# Designing a minibinder for the pyrin domain of Interferon-activable protein 204

The target was the pyrin domain of mouse Interferon-activable protein 204.

Target sequence: MVNEYKRIVLLRGLECINKHYFSLFKSLLARDLNLERDNQEQYTTIQIANMMEEKFPADSGLGKLIAFCEEVPALRKRAEILKKERSE

Starting binder sequence: SAARLIEVLHRAFRRVPDLSDDDRYIADTFLRVQRDFEREGDREEADDVAELLIRVIRRRLSSMSFDAKADLIDLIREELAAQ

Here is the predicted structure of the unmutated complex.
Amino acid sequence: MVNEYKRIVLLRGLECINKHYFSLFKSLLARDLNLERDNQEQYTTIQIANMMEEKFPADSGLGKLIAFCEEVPALRKRAEILKKERSE
Amino acid sequence: SAARLIEVLHRAFRRVPDLSDDDRYIADTFLRVQRDFEREGDREEADDVAELLIRVIRRRLSSMSFDAKADLIDLIREELAAQ
């Protein structure tokens, strides 16, 4: 139940950022998630969320999304929302 | 400008002998996204991407060997001076 909630938070977080920022985020995680470089734009938010939950322990995948959003001025409000949801 | 800085960083990155394909892919992706934002008229967002790339590079420098780090810094200075 708790793990499932944080999975939903991660997925919705990925879905709320625009495609440009999603492309940046995927490039930063490509090595960790072993993404195919010539297909990276085809990886969906659902696929990335599932790979992050499989690869990263506990809720650290959500932590990586939060850290990314904190560094982008346009996404700072999103980072605050995700932090609140993470502590719930 | 942010576009000029990211082009300098991209050229410096291609000359570093220890730079991984992953790092090159990150730089190429950031450059493409920065150009897309500029083309769409989103200049602040384009500048934010360039600033973020600089921070990403600095963090990855901390994992590089001393010699590779020194080489990259020298290449960045060389490219900035040529501008």

All structures were predicted, and every statement about binding was computed from them rather than measured.

## The polar edge beside helix 2

Given Y25K and D48Y, the binder was predicted to bind no differently, so the starting sequence remained the working design. Its Tyr25, on helix 2, had touched target Ser27, Ala30 and Arg37 and hydrogen-bonded to Gln40; lysine merely touched Gln40. On helix 3, Tyr48 spread across target Val72, Pro73 and Ala74, where aspartate had met only Pro73.

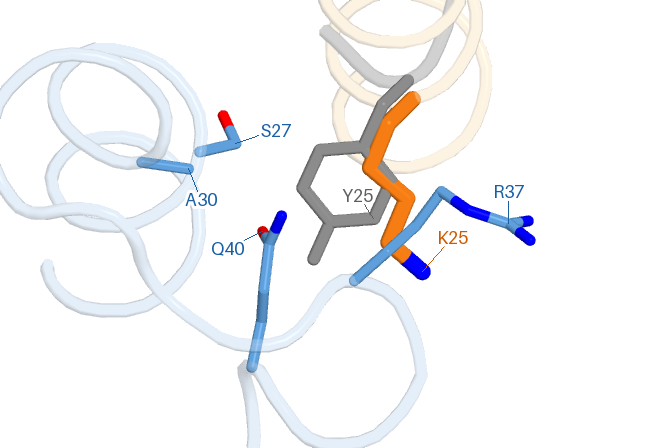
Y25K beside target Ser27, Ala30, Arg37 and Gln40, with the old side chain gray, the new one orange and target residues blue. The close-ups each come from a single predicted structure, whose polar contacts are dashed; only those that persist from model to model count as bonds in the text.

Where I26M, E40S and E45V were made, the modelled affinity was preserved. Binder Met26 kept isoleucine's contact with target Ser27 but lost Leu28, Ser40 gave up glutamate's hydrogen bond to target His20, and position 45 still only grazed target Tyr21.

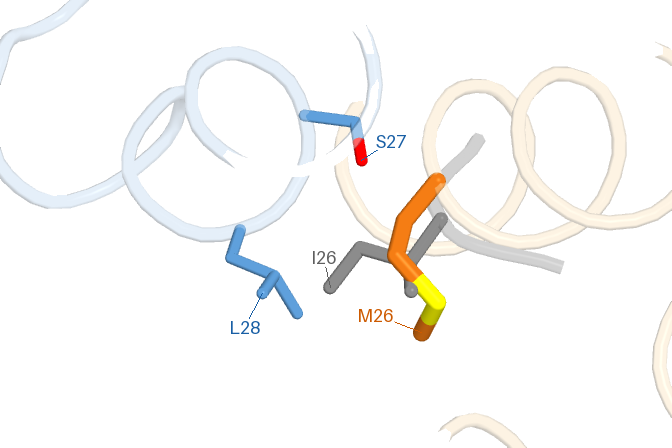
I26M beside target Ser27 and Leu28.

After D21W, Y25M and R59H, the binder was expected to hold on about as tightly as the working design. Its Trp21 settled against target Ala30 and Arg37, while Met25 lost the hydrogen bond to target Gln40 and His59 lost the salt bridge to target Glu71.

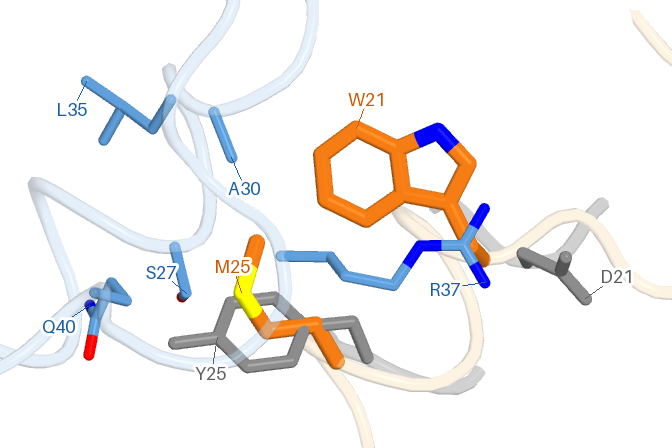
Y25M and D21W with target Ser27, Ala30, Leu35, Arg37 and Gln40.

For D22G, Y25Q and I57T, the prediction was essentially unchanged binding. Glycine removed binder Asp22's salt bridges to target Arg31 and Arg37, but neighbouring Asp23 paired with Arg31, perhaps compensating. Binder Gln25 touched only target Gln40, and position 57 stayed off the interface.

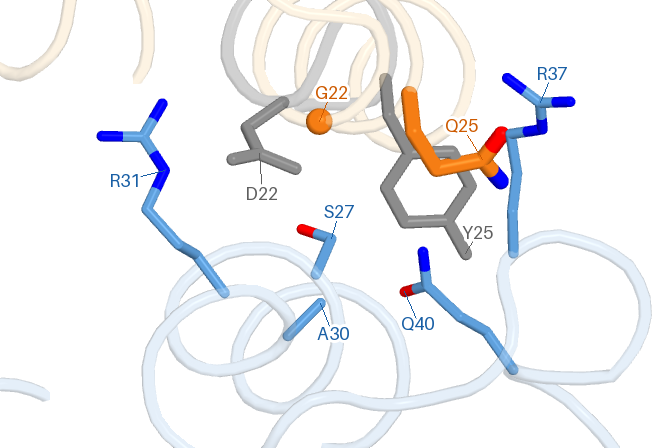
Y25Q and D22G with target Ser27, Ala30, Arg31, Arg37 and Gln40.

After Y25Q, D48V and R59N, the computed affinity was about the same. Binder Gln25 now touched only target Arg37, Val48 still met target Pro73, and Asn59 lost the bridge to target Glu71. The binder's Tyr25 and Arg59 both appeared replaceable, though none of these variants was carried forward.

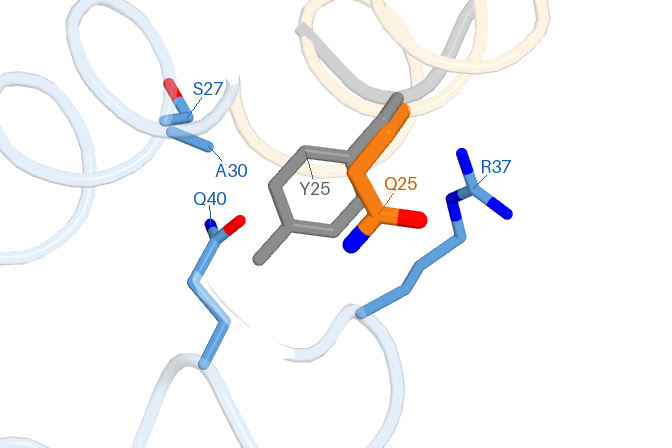
Y25Q beside target Ser27, Ala30, Arg37 and Gln40.

## The target's Leu24, Leu28 and their neighbours

Given Y25W, F30L and F37L, the binder was predicted to bind worse. Its Trp25 covered more of the target than tyrosine had, but further along helix 2, Leu30 lost target Leu28 and Leu37 lost target Tyr21. Leucine is hydrophobic but shorter than phenylalanine, and probably could not span the same surface.

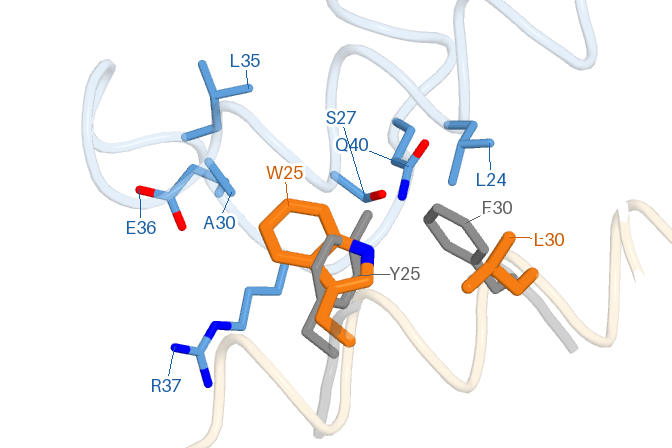
Y25W and F30L with target Leu24, Ser27, Ala30, Leu35, Glu36, Arg37 and Gln40.

Where F30I, F37L and L52N were made, the predicted affinity fell steeply. Removing the binder's two rings again cost contact with target Leu28 and Tyr21. In addition, binder Leu52 had rested against target Phe68 and Glu71, whereas polar Asn52 only brushed Glu71 and Val72. The combined loss of hydrophobic contact was the likely cause.

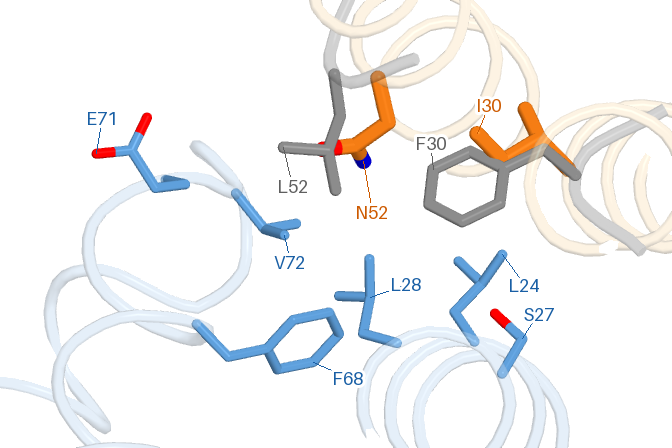
F30I and L52N with target Leu24, Ser27, Leu28, Phe68, Glu71 and Val72.

After D22I, I26Y and L52H, the binder was expected to hold on far more loosely than the working design. It could not be placed reliably, so no new contacts could be read. Replacing its aliphatic Ile26 and Leu52 with more polar rings may have spoiled the fit against target Leu28 and Phe68.

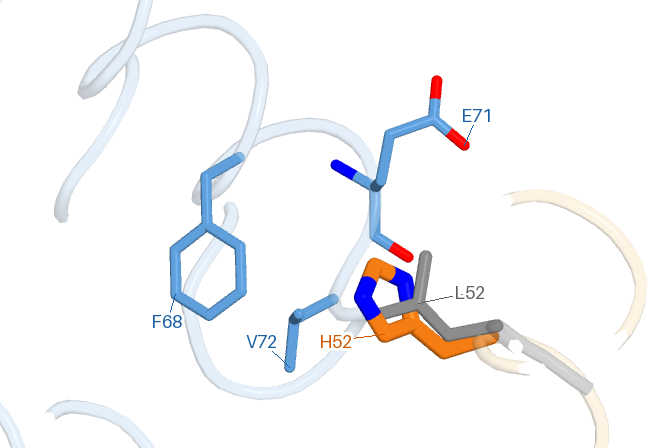
L52H beside target Phe68, Glu71 and Val72.

## Along helix 2, between target His20 and Arg37

For D36M and E45L, the prediction was slightly reduced binding. Binder Met36 touched target His20 as aspartate had, and Leu45 only skimmed target Tyr21 and Ala74. Binder Val33 and Glu40 both lost His20, a possible explanation, although Glu40's contacts had been lost earlier without evident cost.

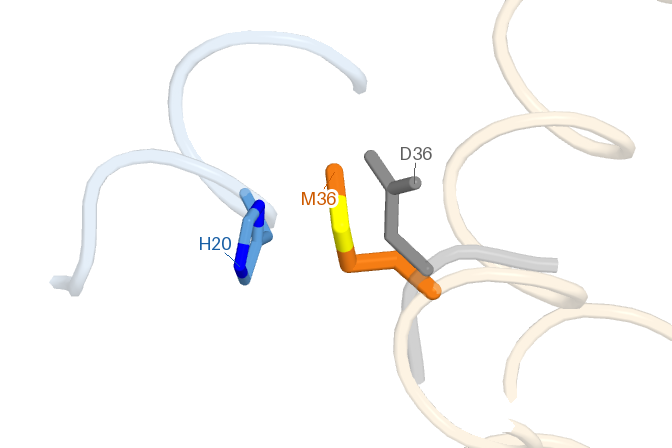
D36M beside target His20.

After D22A, Y25G and D36E, the computed affinity was higher, and this variant became the working design. Binder Glu36, one methylene longer than aspartate, added a hydrogen bond to target His20. Ala22 still touched target Arg31 but made no salt bridges, Gly25 left little contact, and binder Asp28 paired with target Arg37. Either new interaction could have helped, but no substitution was tested alone.

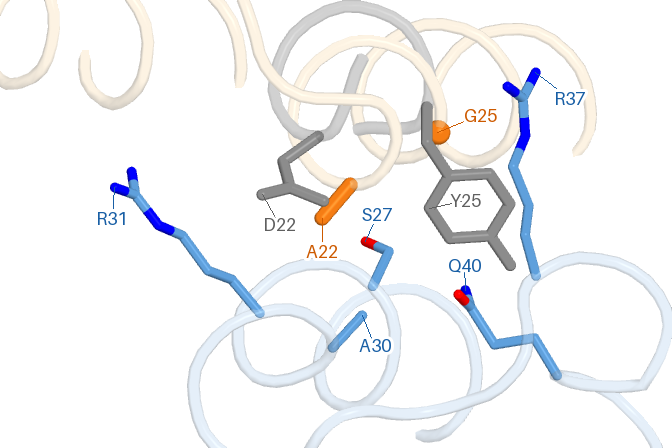
Y25G and D22A with target Ser27, Ala30, Arg31, Arg37 and Gln40.

Given T29V, F37L and R58K, the binder was predicted to bind slightly worse than the new working design. Its Val29, shaped like threonine, kept target Ser23, Leu24 and Ser27, and position 58 made no lasting contact. Leu37 once more fell short of target Tyr21, and binder Asp28 lost its salt bridge; either might explain the dip.

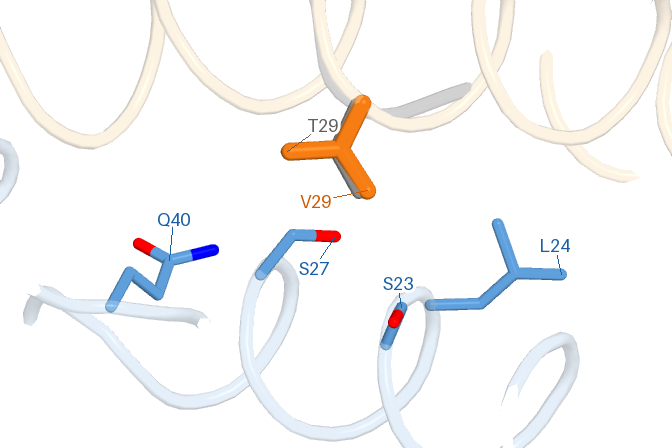
T29V beside target Ser23, Leu24, Ser27 and Gln40.

Where P17E, R24L and R43Q were made, the modelled affinity was preserved, and the working design stood. Binder positions 17, in a loop, and 43, on helix 3, had no stable target contact, while position 24 only grazed target Arg37 with either side chain.

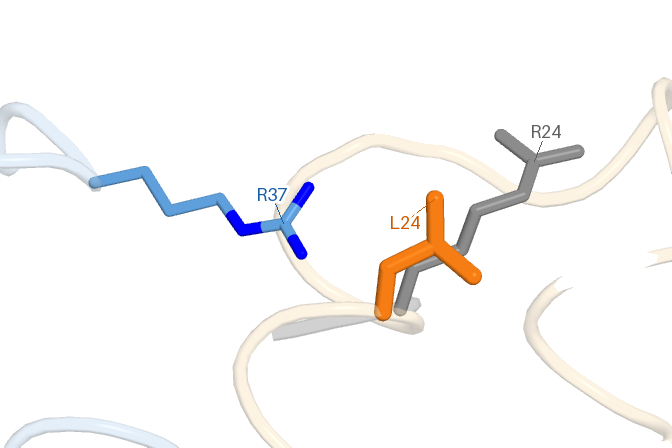
R24L beside target Arg37.

After F30I and E40H, the binder was expected to hold on much more loosely than the working design. Its Ile30 kept target Leu24 but lost Leu28, and neither His40 nor Glu36 hydrogen-bonded to target His20. Every variant lacking Phe30 had fared worse, suggesting that its ring mattered, though other substitutions always accompanied its removal.

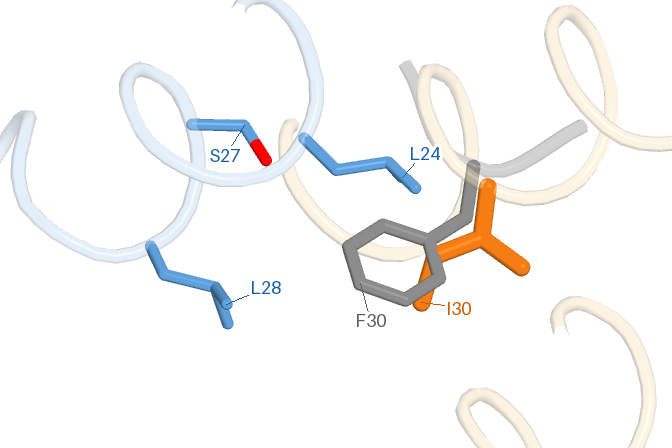
F30I beside target Leu24, Ser27 and Leu28.

## Behind the contact surface

For I6V, E51D and A68L, the prediction was enhanced binding, and all three entered the working design. These binder positions, on helices 1, 3 and 4, made no lasting target contact before or after, so the contacts did not explain the gain.

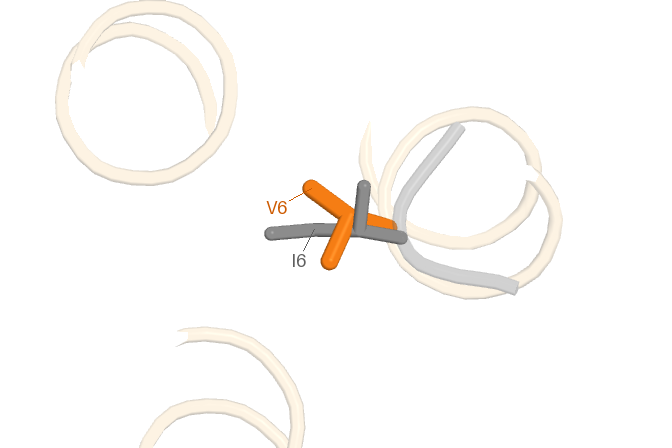
I6V, with no target residue near enough to draw.

After V8A and I54V, the computed affinity was higher, and both were carried forward. Each shortened a hydrophobic binder side chain off the interface, on helices 1 and 3 respectively. The helices may have settled differently against one another, but the target contacts offered no explanation.

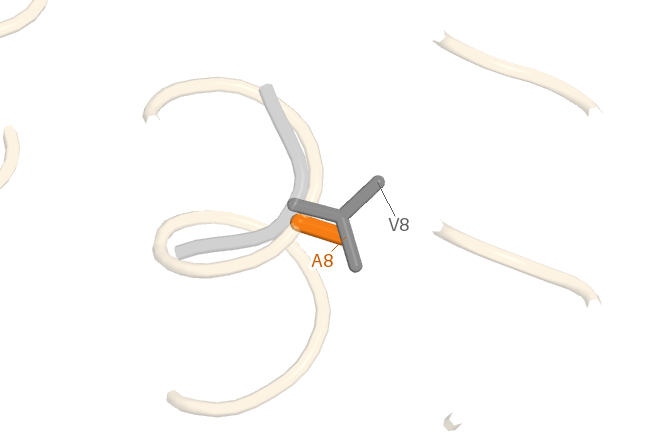
V8A, with no target residue near enough to draw.

## The middle of the contact surface

Given I26W, V49W and L52H, the binder was predicted to bind far worse, and its position on the target became uncertain. Its Ile26 had lain against target Ser27 and Leu28, Val49 near target Leu24, and Leu52 against target Glu71. The bulky rings plausibly crowded this surface, although no dependable contacts were available to show it.

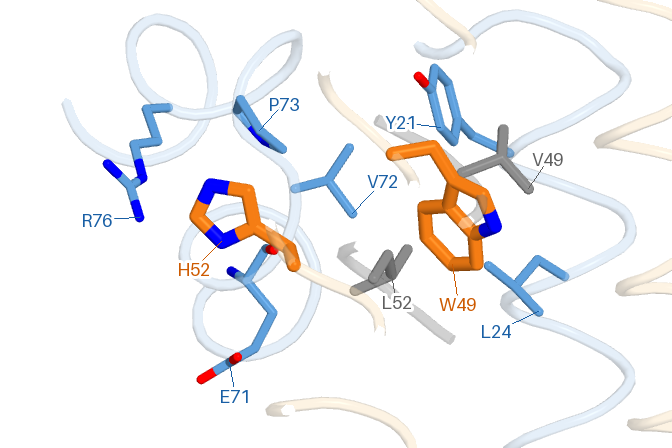
L52H and V49W, with the old binder laid onto the new pose, beside target Tyr21, Leu24, Glu71, Val72, Pro73 and Arg76.

Where G25T, T29F and V33Y were made, the predicted affinity dropped sharply, again without a trustworthy placement. Binder Gly25 had hardly met the target, but Thr29 and Val33 had both sat against target Leu24. Aromatic rings may have been too large for the space these small, branched side chains occupied.

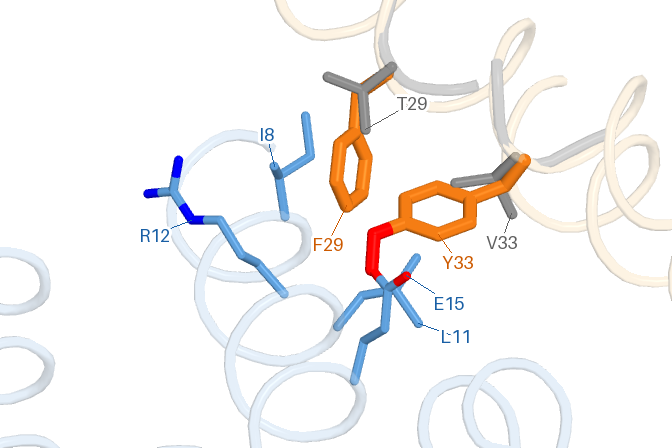
T29F and V33Y, with the old binder laid onto the new pose, beside target Ile8, Leu11, Arg12 and Glu15.

## The interface as a whole

The best design carried I6V, V8A, D22A, Y25G, D36E, E51D, I54V and A68L. It was predicted to bind far better than the starting binder, with a confidently modelled interface.

Final binder sequence: SAARLVEALHRAFRRVPDLSDADRGIADTFLRVQREFEREGDREEADDVADLLVRVIRRRLSSMSFDLKADLIDLIREELAAQ

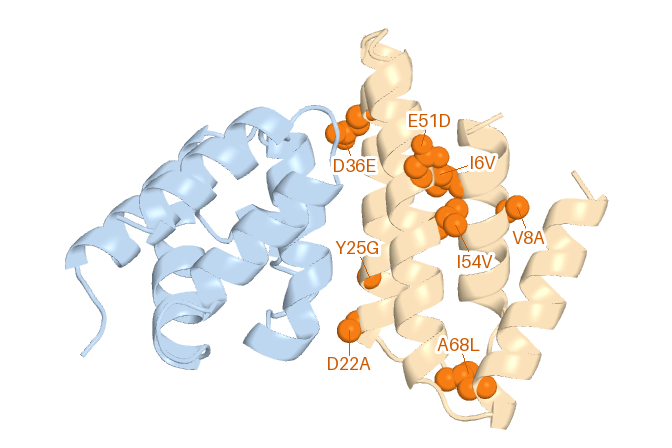
The final complex, with the target pale blue, the binder pale orange and side chains that differ from the start as orange spheres.

The predictions favored a hydrophobic face on binder helices 2 and 3. Phe30 spanned target Leu24 and Leu28, and Phe37 reached target His20 and Tyr21. Around them lay the binder's aliphatic Ile26, Leu52 and Val56 and its compact Thr29 and Val33.

Polar contacts bordered this face. Binder Glu36 and Glu40 met target His20, with only Glu40 retaining a hydrogen bond in the final model. Salt bridges joined binder Asp28 to target Arg37, Arg32 to target Glu41, and Arg55 and Arg59 to target Glu71. Parts of this border appeared forgiving: positions 48 and 59 accepted other side chains, and small residues sufficed at 22 and 25. Positions off the interface were also worth varying.

With the caution that substitutions always came in groups, the predictions favored keeping both phenylalanines and avoiding polar residues at binder position 52 and large rings at 26, 29, 33 and 49.